# Side-chain substitutions in a minibinder against an HxlR-type helix-turn-helix protein

A methionine, followed in its loop by two prolines, marks the site examined on this HTH hxlR-type domain-containing protein from Armatimonadota. The rest of the site consists largely of helix and strand residues, many of them polar. The binder was a helical miniprotein of 85 residues. All structures and binding outcomes described here were computed rather than measured.

Target sequence: MSENETTECGSKHLMKGVLLLQEKWVMLIVSQLLKGPCGFNELARKAEGVSATTLSQRLLLLEESGVVTKTIHSTMPPRTSYELTAVGQAIEPILKAIEHWSKEYLPEEKVCPLIDELKKEG

Starting binder sequence: PSPHERFIDLARRVAERAKDPEKRALLEKKIDYYEKNGVVDDEFFNIALDLILSQVEDEEEKREFVRELKRLYAEIIREAEARQQ

Predicted starting complex, target first:
Amino acid sequence: MSENETTECGSKHLMKGVLLLQEKWVMLIVSQLLKGPCGFNELARKAEGVSATTLSQRLLLLEESGVVTKTIHSTMPPRTSYELTAVGQAIEPILKAIEHWSKEYLPEEKVCPLIDELKKEG
Amino acid sequence: PSPHERFIDLARRVAERAKDPEKRALLEKKIDYYEKNGVVDDEFFNIALDLILSQVEDEEEKREFVRELKRLYAEIIREAEARQQ
Repeated sequence: MSENETTECGSKHLMKGVLLLQEKWVMLIVSQLLKGPCGFNELARKAEGVSATTLSQRLLLLEESGVVTKTIHSTMPPRTSYELTAVGQAIEPILKAIEHWSKEYLPEEKVCPLIDELKKEG
Repeated sequence: PSPHERFIDLARRVAERAKDPEKRALLEKKIDYYEKNGVVDDEFFNIALDLILSQVEDEEEKREFVRELKRLYAEIIREAEARQQ
């Protein structure tokens, strides 16, 4: 097995994607931003249980990865807004594949407990 | 100094009290970003508040930081409202 080398078997390229997407809240943030630009407080409300520090860390990771962009608006109070880049938009087919797979193959009783676990914030 | 500058200075003092190096580094990065942009927004306020509550050990100091953070943010909002009218 190729450990440290890039291969088309998916080891290195797959792991790059997995390492980003496995971070708690990342896929949920991307899924919300696929619906349109969101402010920081709006994202916090939609990602129930996330702390401001954790949300900011995830958004910074996504910004540094080229997945999102940030805009500060001169409103009352001043607000941040986040939006997917073209790179971030390209994640959508992955999320759709996850949704299709879970709908077709995961038992209903397993889905509900998994969702409940995702709402917990450590 | 302006309310923005005072807010930034307060956030620096919070960062110096932070026990967790990763959280300190996050706050320091946000301080640099917002100082460069000359803005204090809802994200920055909430991050600073979260870190005061979680990282400042001394209860008296924690209460003083929270009070001052809220006072300064309210002042920043009032100034922004006056400019837009």

The binder's second and third helices faced the target's helices and strands, while its fourth met the loop at target M76 and P77. Each variant was built on the current lead, initially the starting design, and compared with it.

## E43F

Binder E43, in helix 3, lay against target F40 and hydrogen-bonded to S56 and Y82. Predicted affinity fell sharply with phenylalanine, and the variant was set aside. No reliable bound arrangement emerged, probably because the ring could not replace the carboxylate as a partner for the two hydroxyls.

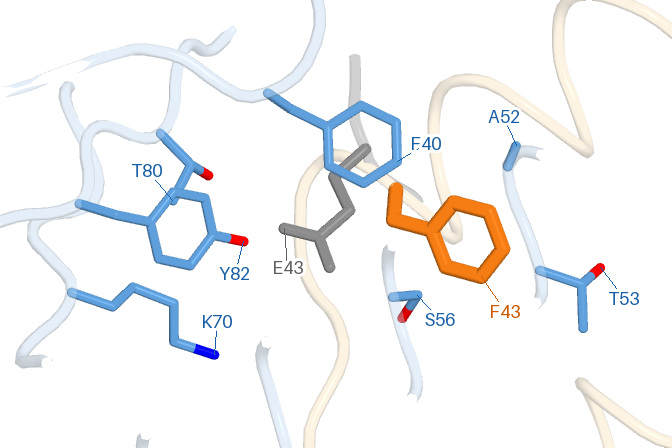
E43F near target F40, S56, K70 and Y82, with the old side chain in gray, the new one in orange and target residues in blue. Each close-up shows one of several predicted models, with close polar atoms joined by dashes; a bond that most other predictions lack is treated as absent in the text.

## K23D

Binder K23, in helix 2, rested on target T53. Aspartate was predicted to be beneficial, and this variant became the current lead. D23 only grazed T53 and Q57, so its contacts did not explain the gain.

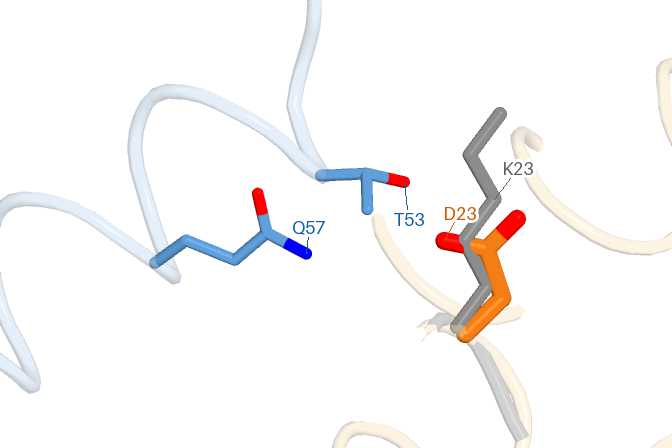
K23D beside target T53 and Q57.

## D41S

In the loop before helix 3, binder D41 touched target P78 and R79 and hydrogen-bonded to T80. The calculation disfavored serine, so aspartate stayed. S41 kept the P78 contact and the hydrogen bond but lost R79, suggesting that a negative charge suited this basic part of the target.

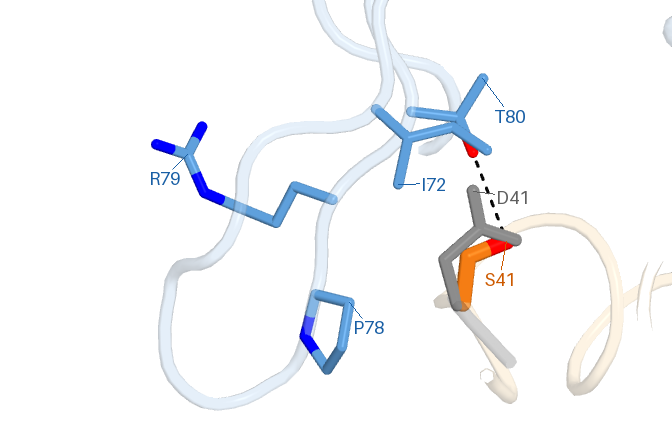
D41S with target P78, R79 and T80.

## L26F/D41N

Binder L26, in helix 2, packed against target T53 and Q57, while D41 met P78, R79 and T80. The pair was predicted to be strongly deleterious and was dropped. F26 added a contact with S56, and the new asparagine lost R79. Binder K30 also lost its hydrogen bond to S56, and Y33 left K70 and I72. Charge removal or displacement of helix 2 could have contributed, but the substitutions were not separated.

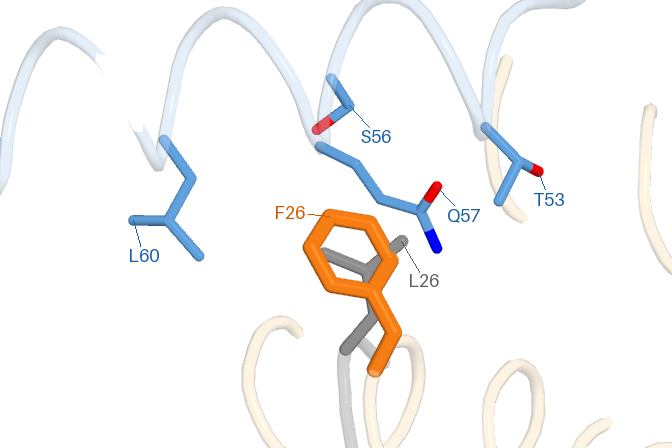
L26F among target T53, S56, Q57 and L60.

## L26V

Binder L26, spanning target T53 and Q57, was next replaced on its own. Valine was expected to hurt binding and was not kept. It reached only Q57, and binder K30, Y33 and Y34 each lost a contact. The shorter side chain may have supported helix 2 less well against the target.

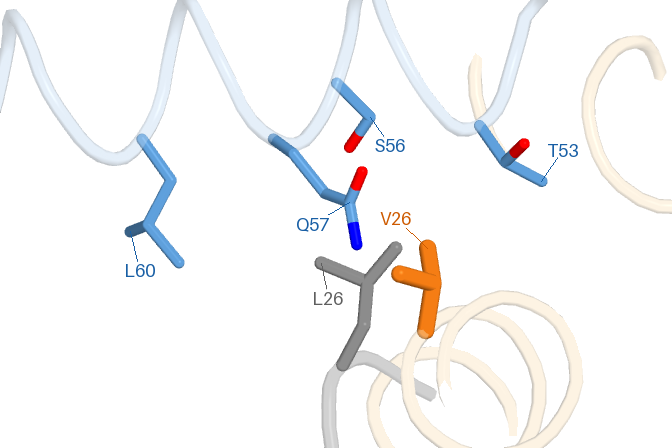
L26V facing target T53, S56, Q57 and L60.

## D50R

Binder D50, in helix 3, touched target A52 and T53 and hydrogen-bonded to both the backbone and side chain of T53. Arginine was predicted to impair binding, leaving the lead unchanged. R50 lay against S51 and T53 without either bond. An acceptor probably suited this spot near the start of a target helix better than a long cation.

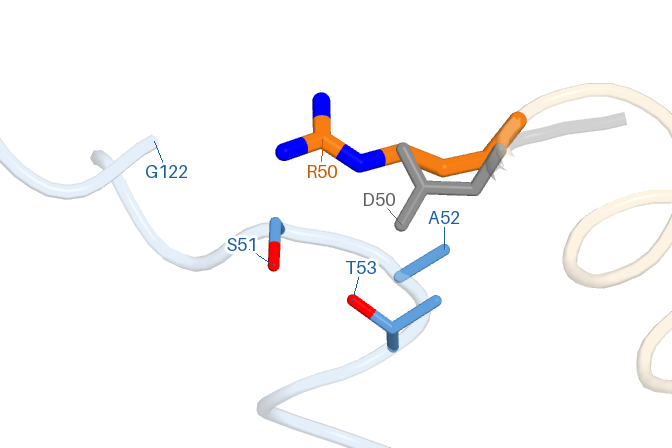
D50R next to target S51, A52 and T53.

## L26Q/D50S

Both original residues met target T53, binder L26 by packing and D50 by hydrogen bonding. Predicted affinity dropped steeply, and neither substitution was retained. The variant could not be placed on the target with confidence. Weakening both contacts with T53 was a plausible cause, though the share of each was unknown.

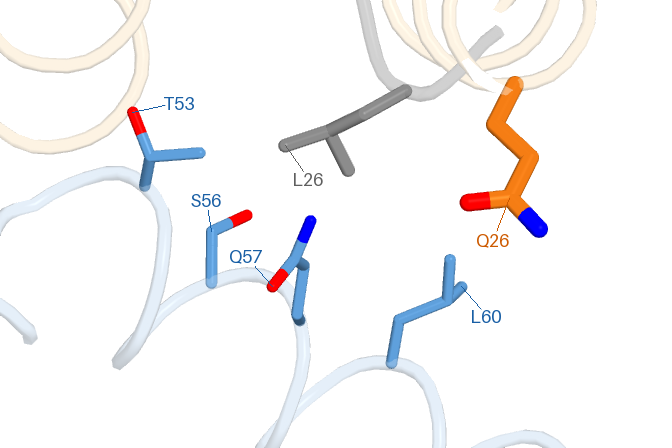
L26Q, with the variant overlaid on the earlier design's pose, near target T53, S56, Q57 and L60.

## K30M

Binder K30, in helix 2, hydrogen-bonded to target S56 but sat near the like charge of K70. Methionine was disfavored by the calculation and discarded. It barely reached either residue, and binder Y33 lost its contact with K70. The hydrogen bond apparently outweighed any repulsion.

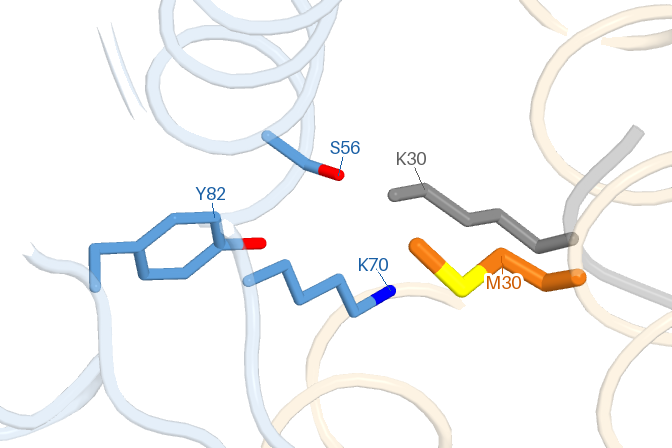
K30M with target S56, K70 and Y82.

## E43W

In the current lead, binder E43 touched target F40 and T80 and still bonded to S56 and Y82. Tryptophan was predicted to impair binding severely, so glutamate remained. No dependable pose was found, consistent with a bulky indole being unable to satisfy this polar cluster.

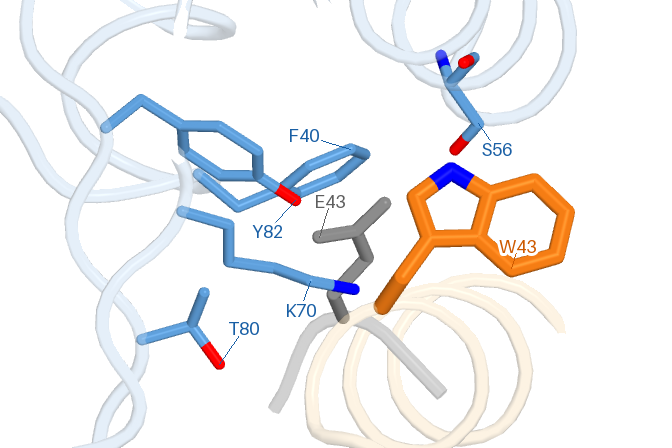
E43W among target F40, S56, K70, T80 and Y82.

## E43I

Isoleucine was then placed at binder E43, the partner of target S56 and Y82. It too was predicted to be highly deleterious and was rejected. The binding mode was again uncertain. With a smaller hydrophobic residue faring like the aromatics, loss of the carboxylate seemed a likelier cause than bulk alone.

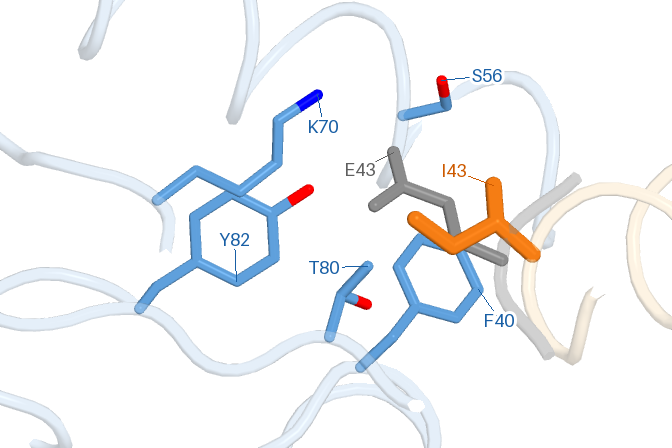
E43I surrounded by target F40, S56, K70, T80 and Y82.

## L26M/E81Q

Binder L26 contacted target T53 and Q57, and E81, in helix 4, lay on M76. Predicted affinity fell, and the lead stood. Q81 still touched M76, whereas M26 kept only T53. The missing Q57 contact may have mattered, although an effect of the lost charge could not be excluded.

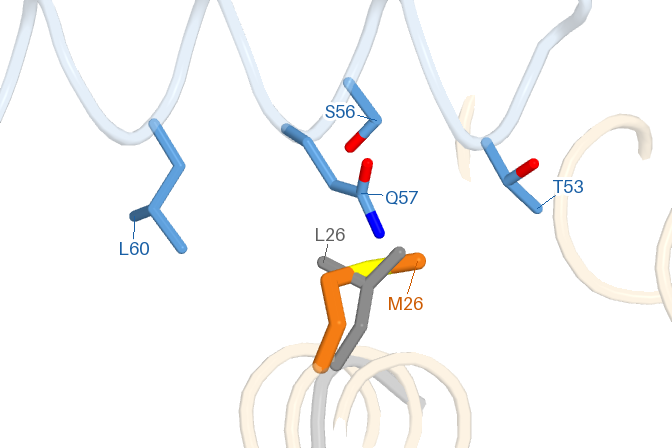
L26M alongside target T53, S56, Q57 and L60.

## I47V

Binder I47, in helix 3, packed against target S56. Valine was predicted to improve binding greatly and was carried into the new lead. V47 only brushed A52, T53 and S56. Binder E43 now packed on S56 and A80 on M76, while Y34 and V39 lost I72. Removing a methylene may have let helix 3 settle more comfortably against the target.

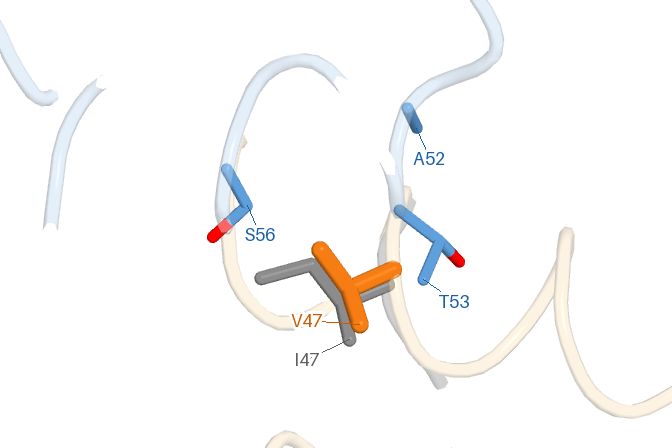
I47V opposite target A52, T53 and S56.

## L26F/Q84S

Binder L26 lay on target T53 and Q57, and Q84, near the C-terminus, touched M76. The combination was predicted to be neutral and was not adopted. F26 extended to S56 and L60, and S84 retained M76, but the broader contact brought no net benefit. Phenylalanine was thus tolerated here, hinting that D41N or the different lead accounted for the earlier result with L26F.

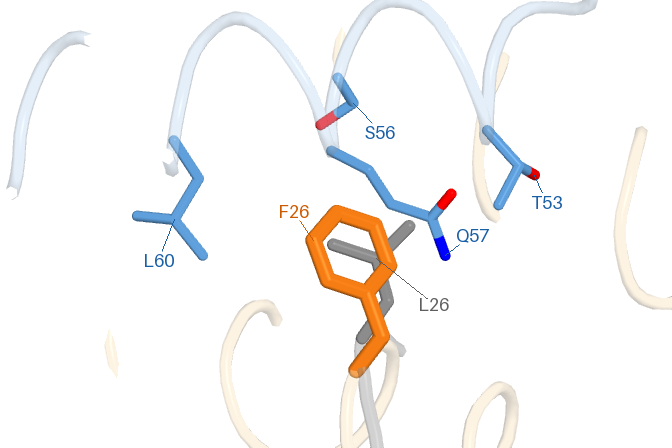
L26F against target T53, S56, Q57 and L60.

## D23S

In the current lead, binder D23 hydrogen-bonded to target Q57. Serine was expected to hurt, so aspartate was retained. S23 made no persistent contact, probably being too short to reach Q57. The advantage of aspartate over both lysine and serine could also have reflected its negative charge.

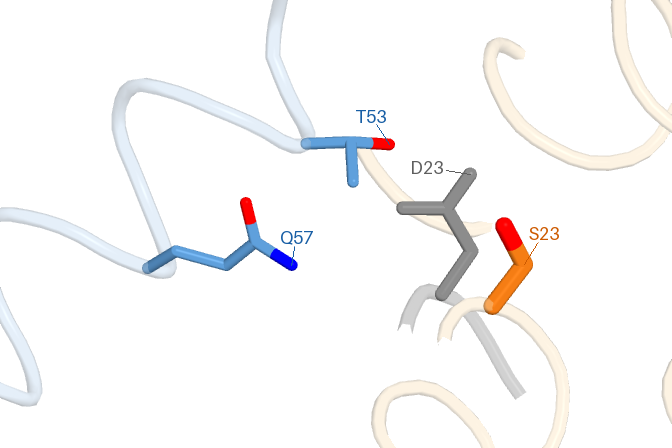
D23S near target T53 and Q57.

## E22K/V39I

Binder E22, in helix 2, grazed target Q57, and the loop residue V39 rested on P78. Predicted affinity rose, and both substitutions entered the lead. K22 remained peripheral, while I39 bridged I72 and P78. Binder N37 gained I72 and D42 gained target N41, although Y33 lost I72 and both D41 and D42 lost P78. Better coverage of the nonpolar patch was a plausible reason, but neither substitution was tested alone.

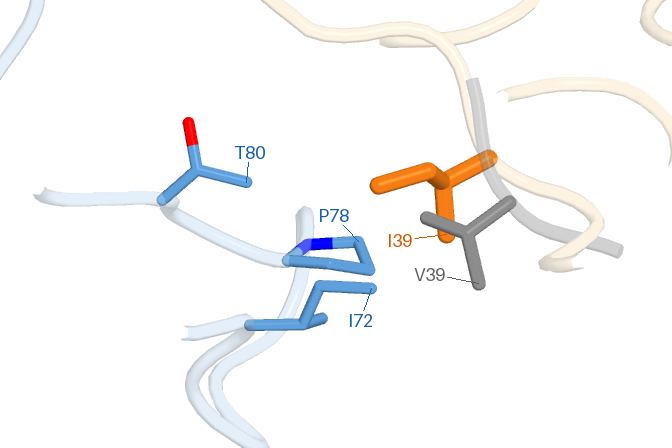
V39I with target I72, P78 and T80.

## A18M

Binder A18 sat in a loop with no consistent target contact. Methionine was predicted to be neutral and was not carried forward. It also stayed clear of the target, which probably explained the lack of effect.

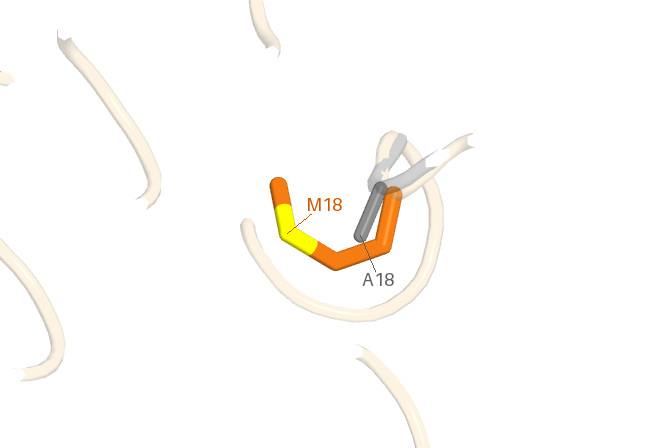
A18M, with no target residue close enough to be drawn.

## K29S/V47A

Binder K29, in helix 2, formed a salt bridge with target E64, and V47 packed on A52. The calculation strongly disfavored the pair, and the lead was kept. S29 lost contact, while A47 traded the packing for a backbone hydrogen bond to T53. Binder Y34 and D41 also lost their polar links to K70. Either the missing salt bridge or an underfilled position 47 could have been responsible.

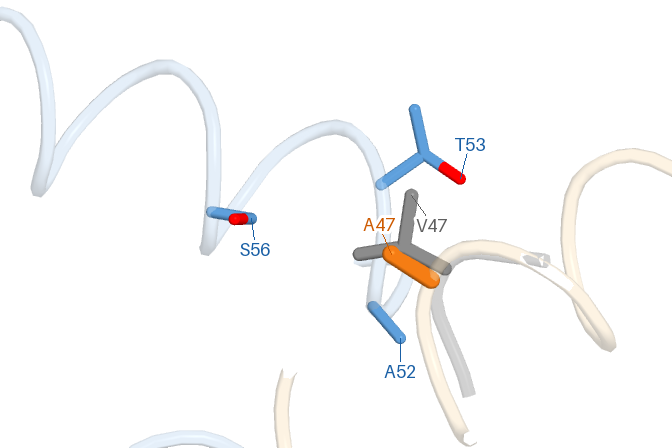
V47A beside target A52, T53 and S56.

## The best design and what the target favors

The best design carried E22K, K23D, V39I and I47V. Its predicted affinity was far higher than that of the start, and its interface was modelled with confidence.

Final binder sequence: PSPHERFIDLARRVAERAKDPKDRALLEKKIDYYEKNGIVDDEFFNVALDLILSQVEDEEEKREFVRELKRLYAEIIREAEARQQ

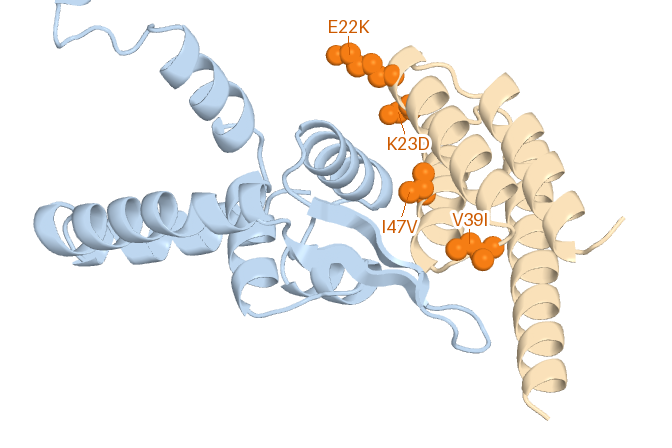
The whole final complex, with the target in pale blue, the binder in pale orange and side chains that differ from the start as orange spheres.

The predictions most strongly favored keeping glutamate at binder position 43, where it finally bonded to target S56 and Y82, paired with K70 and packed on F40. They also favored aspartate at 50 for target T53, aspartate at 41 near K70 and T80, aspartate at 23 near Q57, and lysine at 30 for S56. Binder K29 paired with target E64 and I39 covered I72 and P78, though support for these came only from double substitutions. Binder D42 and N46 bonded to target N41, and helix 4 lay on M76 and P77, but their importance was not isolated.

Among nonpolar residues, the predictions favored valine over isoleucine at binder position 47, facing target A52. At 26 they favored leucine across T53, S56 and Q57, with phenylalanine tolerated in one combination. They argued against hydrophobic replacements at 43 or 30, arginine at 50, serine at 23 or 41, and valine at 26.